Researcher: The target is a Knr4/Smi1-like domain-containing protein from Prevotella.

Target sequence: MINYQITNSAPPITEADILDLEHKIGFCLPADIRNFYLKHNGGKVEEGDRSVYLDDSENEYTLKYIAPIKHSVSSSQYTVEKLWHTFTVEKCLIQKKHIPFAIDGGGFPYCYDAETGHILFANLEHYDNKEDMMELVAKSLTDFINGMKTEEEAFE

Starting minibinder: PKPYDEASPEERKLMNIAVYIANWMKHNSELLSRAAEAVIDAVLRGDLKKARKAADRMRKLIENLEESLRHLNRALDKL

Predicted starting complex, target first:
Amino acid sequence: MINYQITNSAPPITEADILDLEHKIGFCLPADIRNFYLKHNGGKVEEGDRSVYLDDSENEYTLKYIAPIKHSVSSSQYTVEKLWHTFTVEKCLIQKKHIPFAIDGGGFPYCYDAETGHILFANLEHYDNKEDMMELVAKSLTDFINGMKTEEEAFE
Amino acid sequence: PKPYDEASPEERKLMNIAVYIANWMKHNSELLSRAAEAVIDAVLRGDLKKARKAADRMRKLIENLEESLRHLNRALDKL
């Protein structure tokens, strides 16, 4: 259960729109991320006020936006399909099983691992060692969103 | 060194990576600046617990930026 409001979502999408994405990426979305997008087509946590995730070692991860499917909402925000194509096909930086569904404050993608349901941060600084690139942030999409703090809460 | 539009595909991959690292360093530098502002504000308010918390955030950001710079230099050295 998501504890916070998802705001600034793109126009709603349908099951057919999800099928179009699945056709492009070559596999079915796992149920949790599929259901999330049917309810919330991207956006921000609490209007972006909840943008800081601290892991168990107090490493700071920031959230700029959760990418929408189908609807490009501005030239500065990309769809899931565009991010997936860019990072898997064009640049070959992440694996095809990694669904880049969100962007950090510096433009690095958060990926949903379709095999495990884990949320990974793709630290592109480690481009020459892909095993070091993917950093575990949260064990589920729900945990990732519910772990988002305001800057005040994170650094009080 | 050639500009991006004249570079080989291999060179463009490294150029893209260097740009990604630089942009991420820019973001972390902005966070560092905000953390410094938080230290200043906390000190002036007499709240040393908040000041130390903000300073610890700065320490972690500085460590991250130093590592980012090493990665950037490695990418640049290959160009």

Modeller: All the structures and binding outcomes discussed here are computed predictions, not measurements.

Researcher: The first variant makes I21K and W24V in binder helix 1. Ile21 rests against target Glu125, while Trp24 hydrogen-bonds to target Asp104 and nestles among Gly106, Phe108, Phe121 and Glu125. What happens?

Modeller: The pair is predicted to destabilize the complex severely, so the starting design remains the incumbent, our best so far. No reliable binding arrangement emerges. Valine probably underfills the tryptophan's pocket, though the lysine may contribute too.

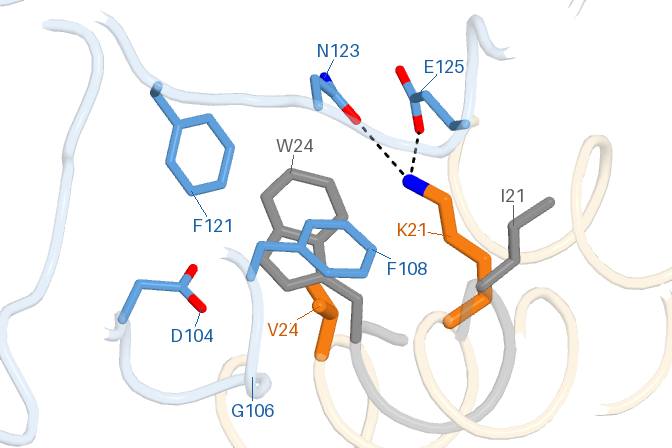
W24V and I21K near target Asp104, Phe108, Phe121 and Glu125, with old side chains gray, new ones orange and target residues blue. In every panel, a dashed line is a polar contact in that particular model; some don't hold up in repeat predictions, and the text doesn't count them.

Researcher: What about K50L in helix 2, where binder Lys50 lies against target Glu156?

Modeller: Predicted stability is about the same, and the incumbent stays. Leu50 has no persistent partner and the binder sits differently, suggesting that the Glu156 contact is dispensable.

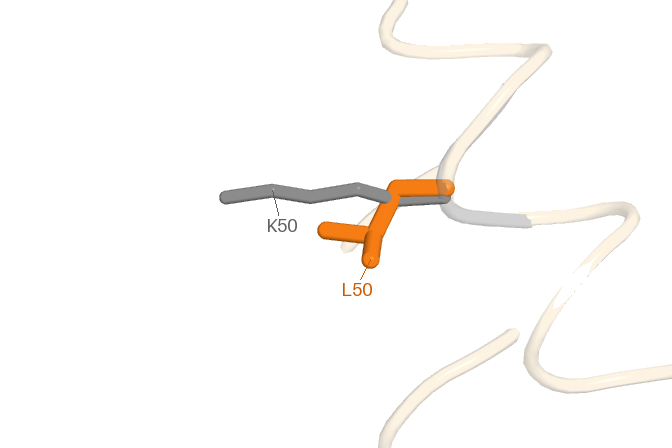
K50L, with the old binder overlaid on the new pose and no target residue close enough to draw.

Researcher: In the same helix, binder Lys53 touches target Phe155, and binder Ala75 touches target Tyr127. How do K53Y and A75V fare?

Modeller: They are predicted to destabilize the complex and are dropped. The binder shifts, leaving Tyr53 without a steady contact and Val75 against target Glu125. Either bulkier side chain might fit the original arrangement poorly.

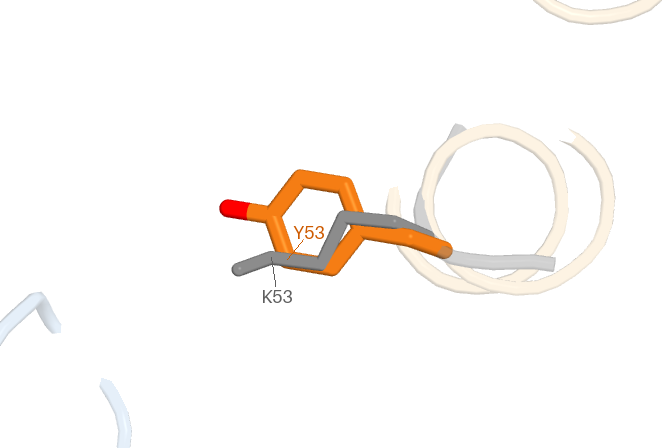
K53Y, with the old binder overlaid on the new pose and no target residue within drawing range.

Researcher: A54N and R74K are also in helix 2. Binder Ala54 has no regular partner, and Arg74 forms a salt bridge with target Asp128. What follows?

Modeller: This variant is predicted to stabilize the complex and becomes the incumbent. Asn54 hydrogen-bonds to the backbone of target Phe155, Lys74 keeps the Asp128 bridge, and binder Lys53 gains a bridge to target Glu58. The amide offers a bond that alanine's methyl cannot, a plausible source of the gain, although neither change is tested alone.

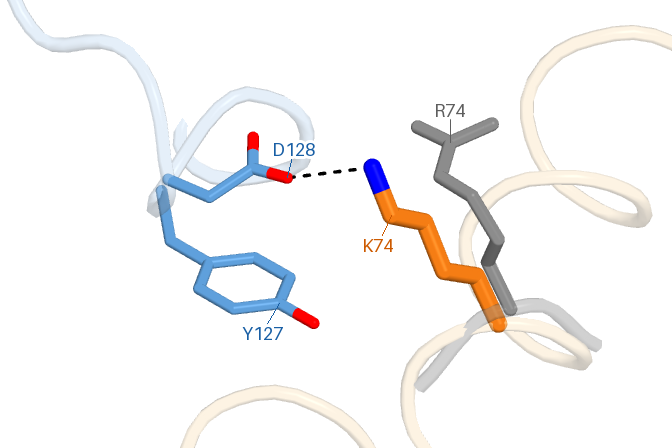
R74K beside target Tyr127 and Asp128.

Researcher: And H27T with R57E? Binder His27, in helix 1, lies against target Thr62, Gly105 and Gly106, hydrogen-bonding to Thr62 and the Gly105 backbone. Binder Arg57, in helix 2, forms salt bridges with target Glu60 and Glu151 and leans on Phe155.

Modeller: The prediction is a destabilized complex, so neither is kept. In an altered pose, Thr27 meets target Ser76 and Glu57 grazes target Lys44. A negative charge between two glutamates is probably unfavorable, and losing the histidine's bonds may add to the cost.

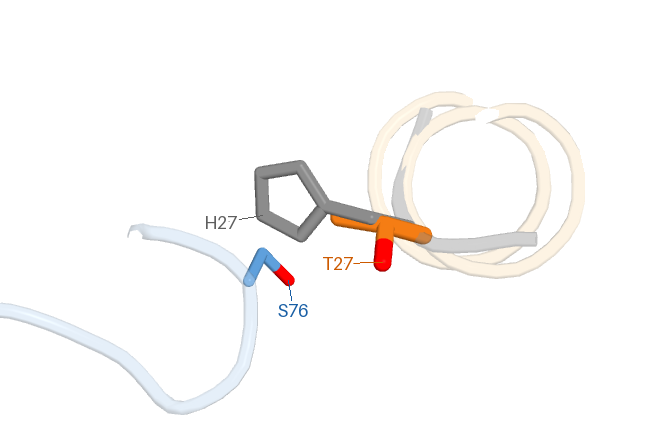
H27T near target Ser76, with the old binder overlaid on the new pose.

Researcher: K74Q replaces the binder lysine paired with target Asp128. What does that do?

Modeller: It leaves predicted stability essentially unchanged, and Lys74 stays. Gln74 makes no lasting contact, so the bridge seems to contribute little, as is common for charge pairs exposed to water.

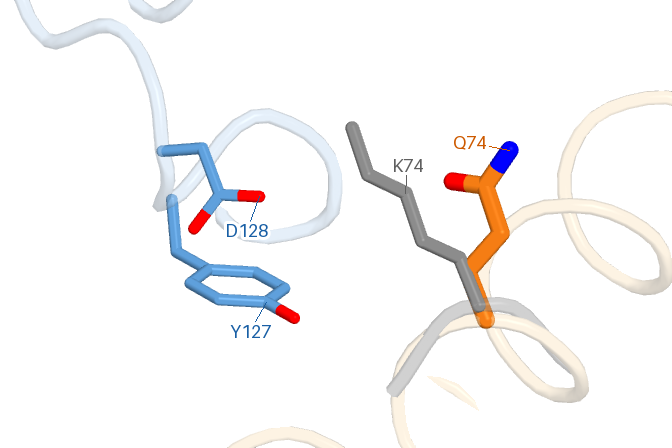
K74Q beside target Tyr127 and Asp128.

Researcher: Take R57G with K60R. Binder Arg57 bridges target Glu60 and Glu151, while Lys60, a turn along the helix, only brushes target Ser57 and Glu58.

Modeller: Together they are predicted to destabilize the complex, and the incumbent stands. The binder repositions, with Gly57 lacking a steady partner and Arg60 skimming target Gly48 and Asp49. Glycine gives up both bridges and may also loosen the helix, though its effect isn't isolated.

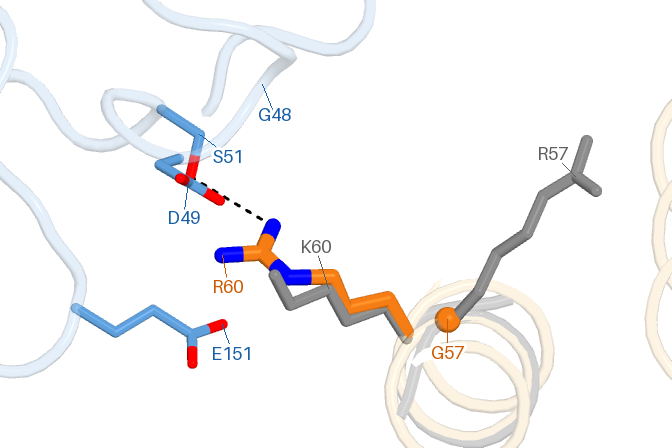
R57G and K60R with target Gly48, Asp49, Ser51 and Glu151, the old binder overlaid on the new pose.

Researcher: What of N16K and K60Y? Binder Asn16, in helix 1, lightly touches target Lys91, and binder Lys60 has those glancing contacts with target Ser57 and Glu58.

Modeller: They are predicted to destabilize the complex greatly and are discarded. With no dependable pose, contacts can't explain why. Lys16 might repel target Lys91, and tyrosine removes a positive charge beside an acidic stretch.

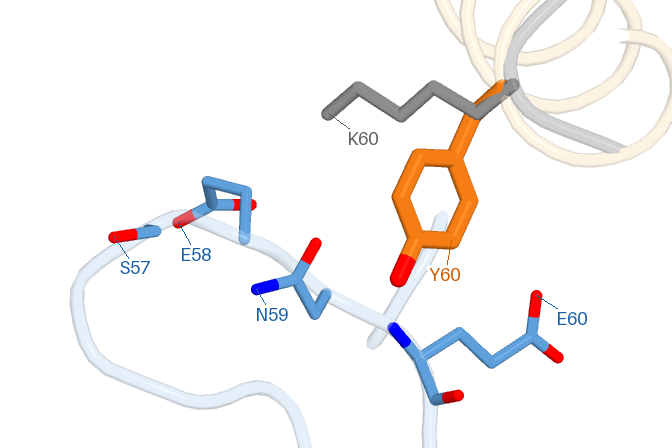
K60Y near target Ser57, Glu58, Asn59 and Glu60, with the variant overlaid on the earlier pose.

Researcher: Suppose that same binder lysine changes through K60Q, alongside I21W at the isoleucine resting on target Glu125.

Modeller: Strong destabilization is predicted, so the incumbent holds. The binder cannot be placed with confidence. Tryptophan may be too large for position 21, but the glutamine's share is unknown.

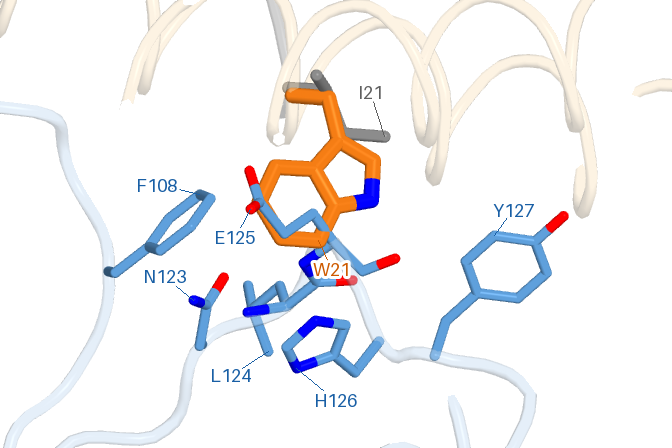
I21W near target Phe108, Leu124, Glu125 and Tyr127, with the variant overlaid on the earlier pose.

Researcher: Binder Asn64, in helix 2, has no consistent target contact. How does N64K do?

Modeller: It is predicted to stabilize the complex, and joins A54N and R74K in the incumbent. Lys64 hydrogen-bonds to the backbone of target Glu60, while binder Ala75 eases away from target Tyr127. Lysine's longer reach probably allows the bond, and its charge should suit this acidic region.

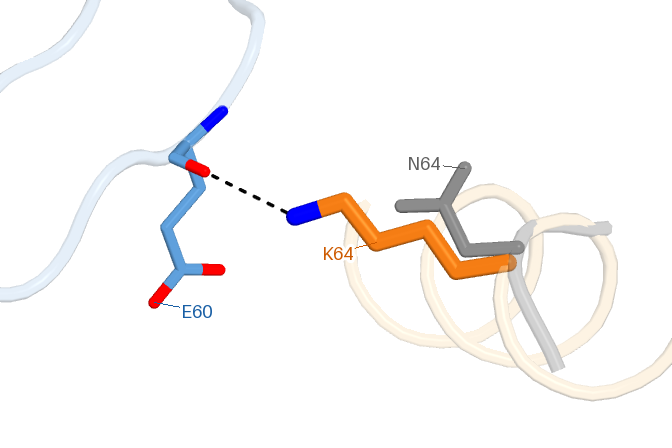
N64K beside target Glu60.

Researcher: Consider R57D and A75R. Binder Arg57 still holds target Glu60, Glu151 and Phe155, and binder Ala75 now just grazes target Tyr127.

Modeller: This pair is predicted to destabilize the complex sharply and is not kept. No trustworthy pose results. Aspartate would probably be repelled by the two glutamates, and the large Arg75 could be a further burden.

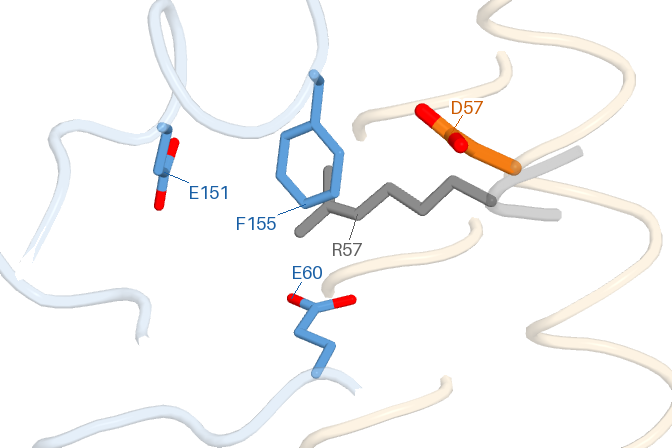
R57D with target Glu60, Glu151 and Phe155.

Researcher: What if R57H replaces that bridging arginine, while L14K replaces a helix 1 leucine lying against target Tyr127?

Modeller: The variant is predicted to destabilize the complex, leaving the incumbent in place. His57 hydrogen-bonds to target Glu60 and touches Phe155, but forms neither salt bridge. Lys14 has no steady partner, and binder Ile17, Tyr20 and Lys60 lose contacts with target Leu93, Leu124 and Glu58, respectively. Weaker charge pairing and poorer nonpolar packing may both matter.

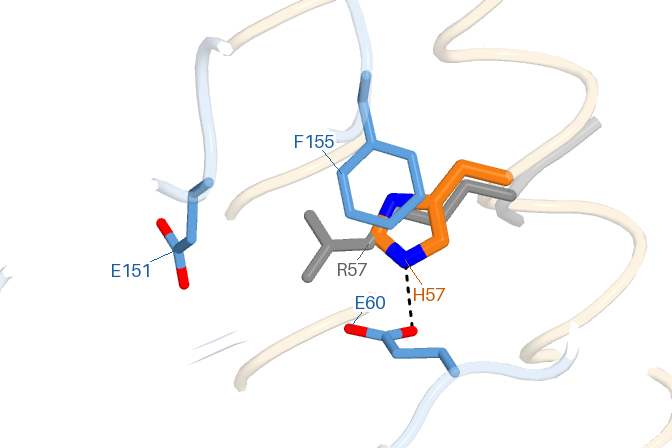
R57H with target Glu60, Glu151 and Phe155.

Researcher: How about W24Y and H71N? Binder Trp24 occupies the aromatic pocket and bonds to target Asp104. Binder His71, in helix 2, lies on target Glu125 and bonds to its backbone.

Modeller: The complex is predicted to be about as stable as before, so the incumbent remains. Tyr24 loses target Asp104 and Gly106 but retains Phe108, Phe121 and Glu125. Asn71 hydrogen-bonds to Glu125, and binder Tyr20 picks up target Phe108. An aromatic ring at position 24 may matter more than the Asp104 bond.

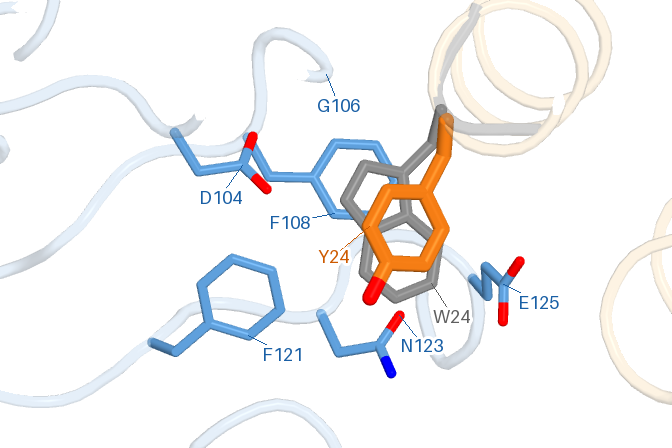
W24Y among target Asp104, Phe108, Phe121 and Glu125.

Researcher: R57I and K78V both replace charged helix 2 residues. Binder Arg57 pairs with target Glu60 and Glu151, and binder Lys78 with target Asp128. What is the result?

Modeller: A large destabilization is predicted, and both are set aside. There is no credible pose to inspect. These branched hydrocarbons cannot form salt bridges, which plausibly costs the binder its hold on the acidic surface.

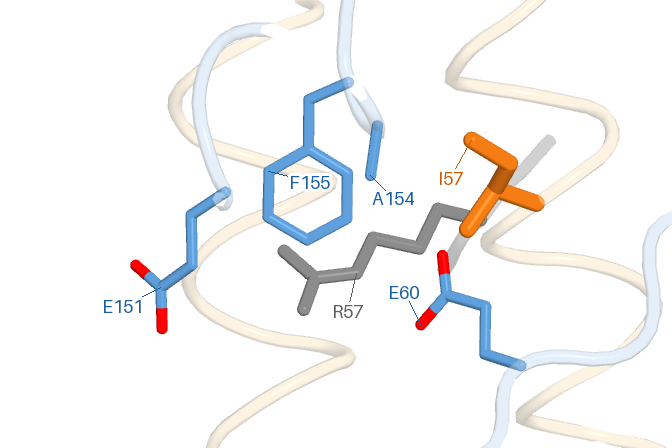
R57I with target Glu60, Glu151, Ala154 and Phe155.

Researcher: And R57N by itself, at the arginine spanning target Glu60, Glu151 and Phe155?

Modeller: That single change is predicted to destabilize the complex severely, so Arg57 stays. Asn57 still touches Phe155, but both bridges disappear, as does one between binder Lys50 and target Glu152. This isolates position 57 and suggests that a short, neutral amide lacks the reach and charge needed there.

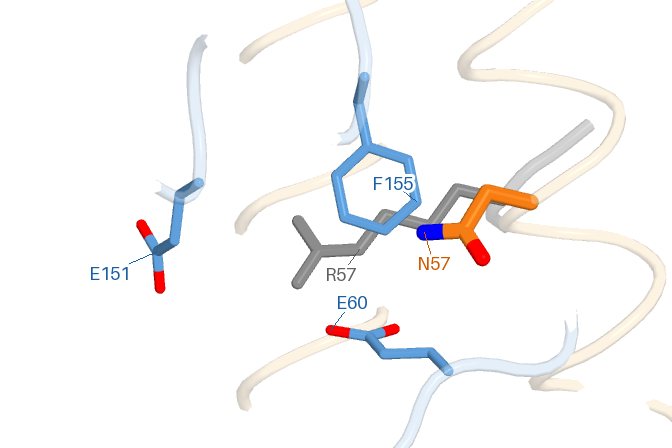
R57N with target Glu60, Glu151 and Phe155.

Researcher: R57M puts a long, neutral side chain between those target glutamates, and I21L reshapes the binder residue against target Glu125. How do they compare?

Modeller: They are predicted to destabilize the complex heavily, and neither carries forward. No pose is convincing. Length without charge seems insufficient at position 57, although leucine's different branching could also be responsible.

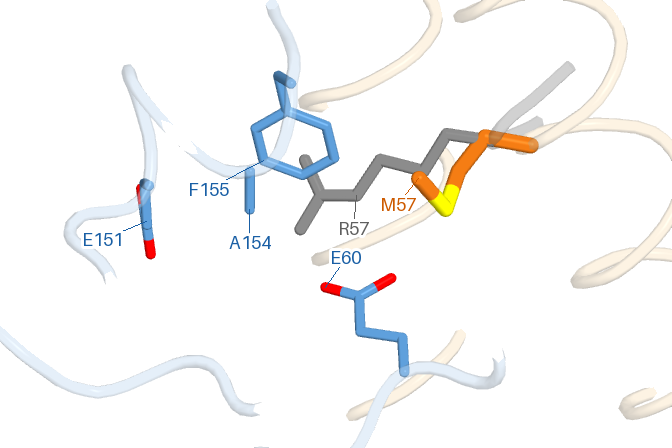
R57M with target Glu60, Glu151, Ala154 and Phe155.

Researcher: In the incumbent, binder Lys60 hydrogen-bonds to the backbone of target Glu58. What does K60N do?

Modeller: Predicted stability hardly moves, and Lys60 is retained. The shorter Asn60 only just reaches Glu58, so that hydrogen bond appears to be optional.

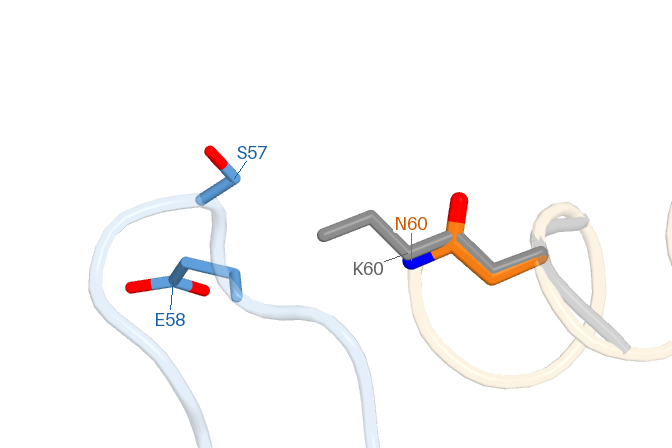
K60N beside target Ser57 and Glu58.

Researcher: What about H27L with S68N? Binder His27 bonds to target Thr62 and covers Gly105 and Gly106. Binder Ser68, in helix 2, hydrogen-bonds to target Glu125.

Modeller: The pair is predicted to destabilize the complex greatly and is dropped. Leu27 keeps the glycine contacts but loses Thr62, while Asn68 still bonds to Glu125. Binder Tyr20 gains target Phe87 and Phe108, binder Trp24 trades target Gly106 for Asn123, and binder Lys50 and Lys53 lose target Glu152 and Phe155, respectively. Losing the histidine's polar anchor is a likely cause, but S68N cannot be excluded.

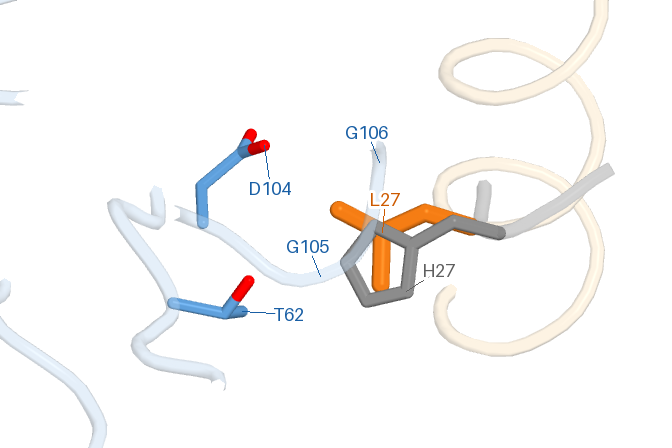
H27L with target Thr62, Asp104, Gly105 and Gly106.

Researcher: And N16D with K53I? Binder Asn16 brushes target Lys91, while binder Lys53 bridges to target Glu58 and rests on Phe155.

Modeller: These are predicted to stabilize the complex, and both enter the incumbent. Asp16 forms a salt bridge with Lys91, and Ile53 keeps Phe155 while giving up Glu58. Binder Lys13 gains a hydrogen bond to the Lys91 backbone and binder Tyr20 meets target Phe87, though binder Lys78 loses its bridge to target Asp128. The new charge pair and a nonpolar neighbor for Phe155 could each help, but their shares can't be separated.

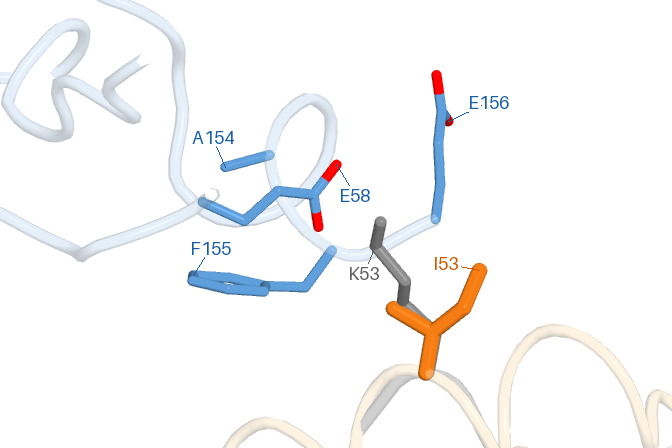
K53I with target Glu58, Ala154, Phe155 and Glu156.

Researcher: Which design is best overall?

Modeller: The one carrying N16D, K53I, A54N, N64K and R74K. It is predicted to form a far more stable complex than the starting design, with a confidently modelled interface.

Its sequence: PKPYDEASPEERKLMDIAVYIANWMKHNSELLSRAAEAVIDAVLRGDLKKARINADRMRKLIEKLEESLRHLNKALDKL

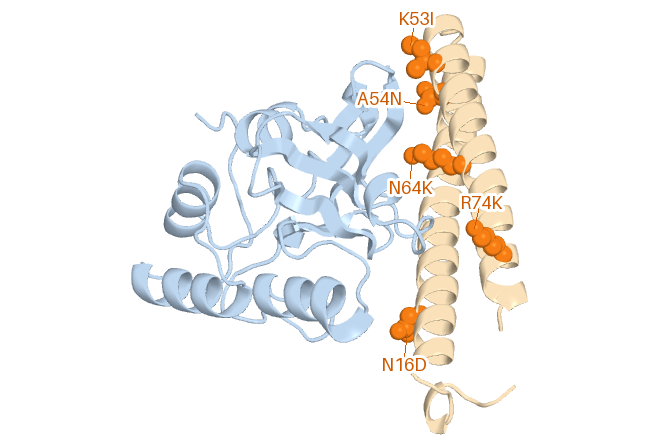
The whole final complex, with the target pale blue, the binder pale orange and side chains that differ from the start as orange spheres.

Researcher: What does this target want from a binder?

Modeller: On helix 2, the predictions most clearly favor Arg57, whose long, positive side chain reaches target Glu60 and Glu151 while lying on Phe155. They also favor Lys64 for bonding to the target backbone and, on evidence from paired changes, a nonpolar Ile53 and hydrogen-bonding Asn54 beside target Phe155.

On helix 1, where all the evidence comes from paired changes, they favor an aromatic residue at 24 against target Phe108 and Phe121, histidine at 27 for target Thr62, and an acid at 16 facing target Lys91. Binder Leu14, Ile17, Tyr20 and Ile21 supply the surrounding packing.

Binder positions 50, 60 and 74 each tolerate the neutral replacement tried alone. The predictions argue against replacing Arg57 and, more tentatively, against a small side chain at 24, lysine at 14 or 16, or disturbing Ile21 and His27.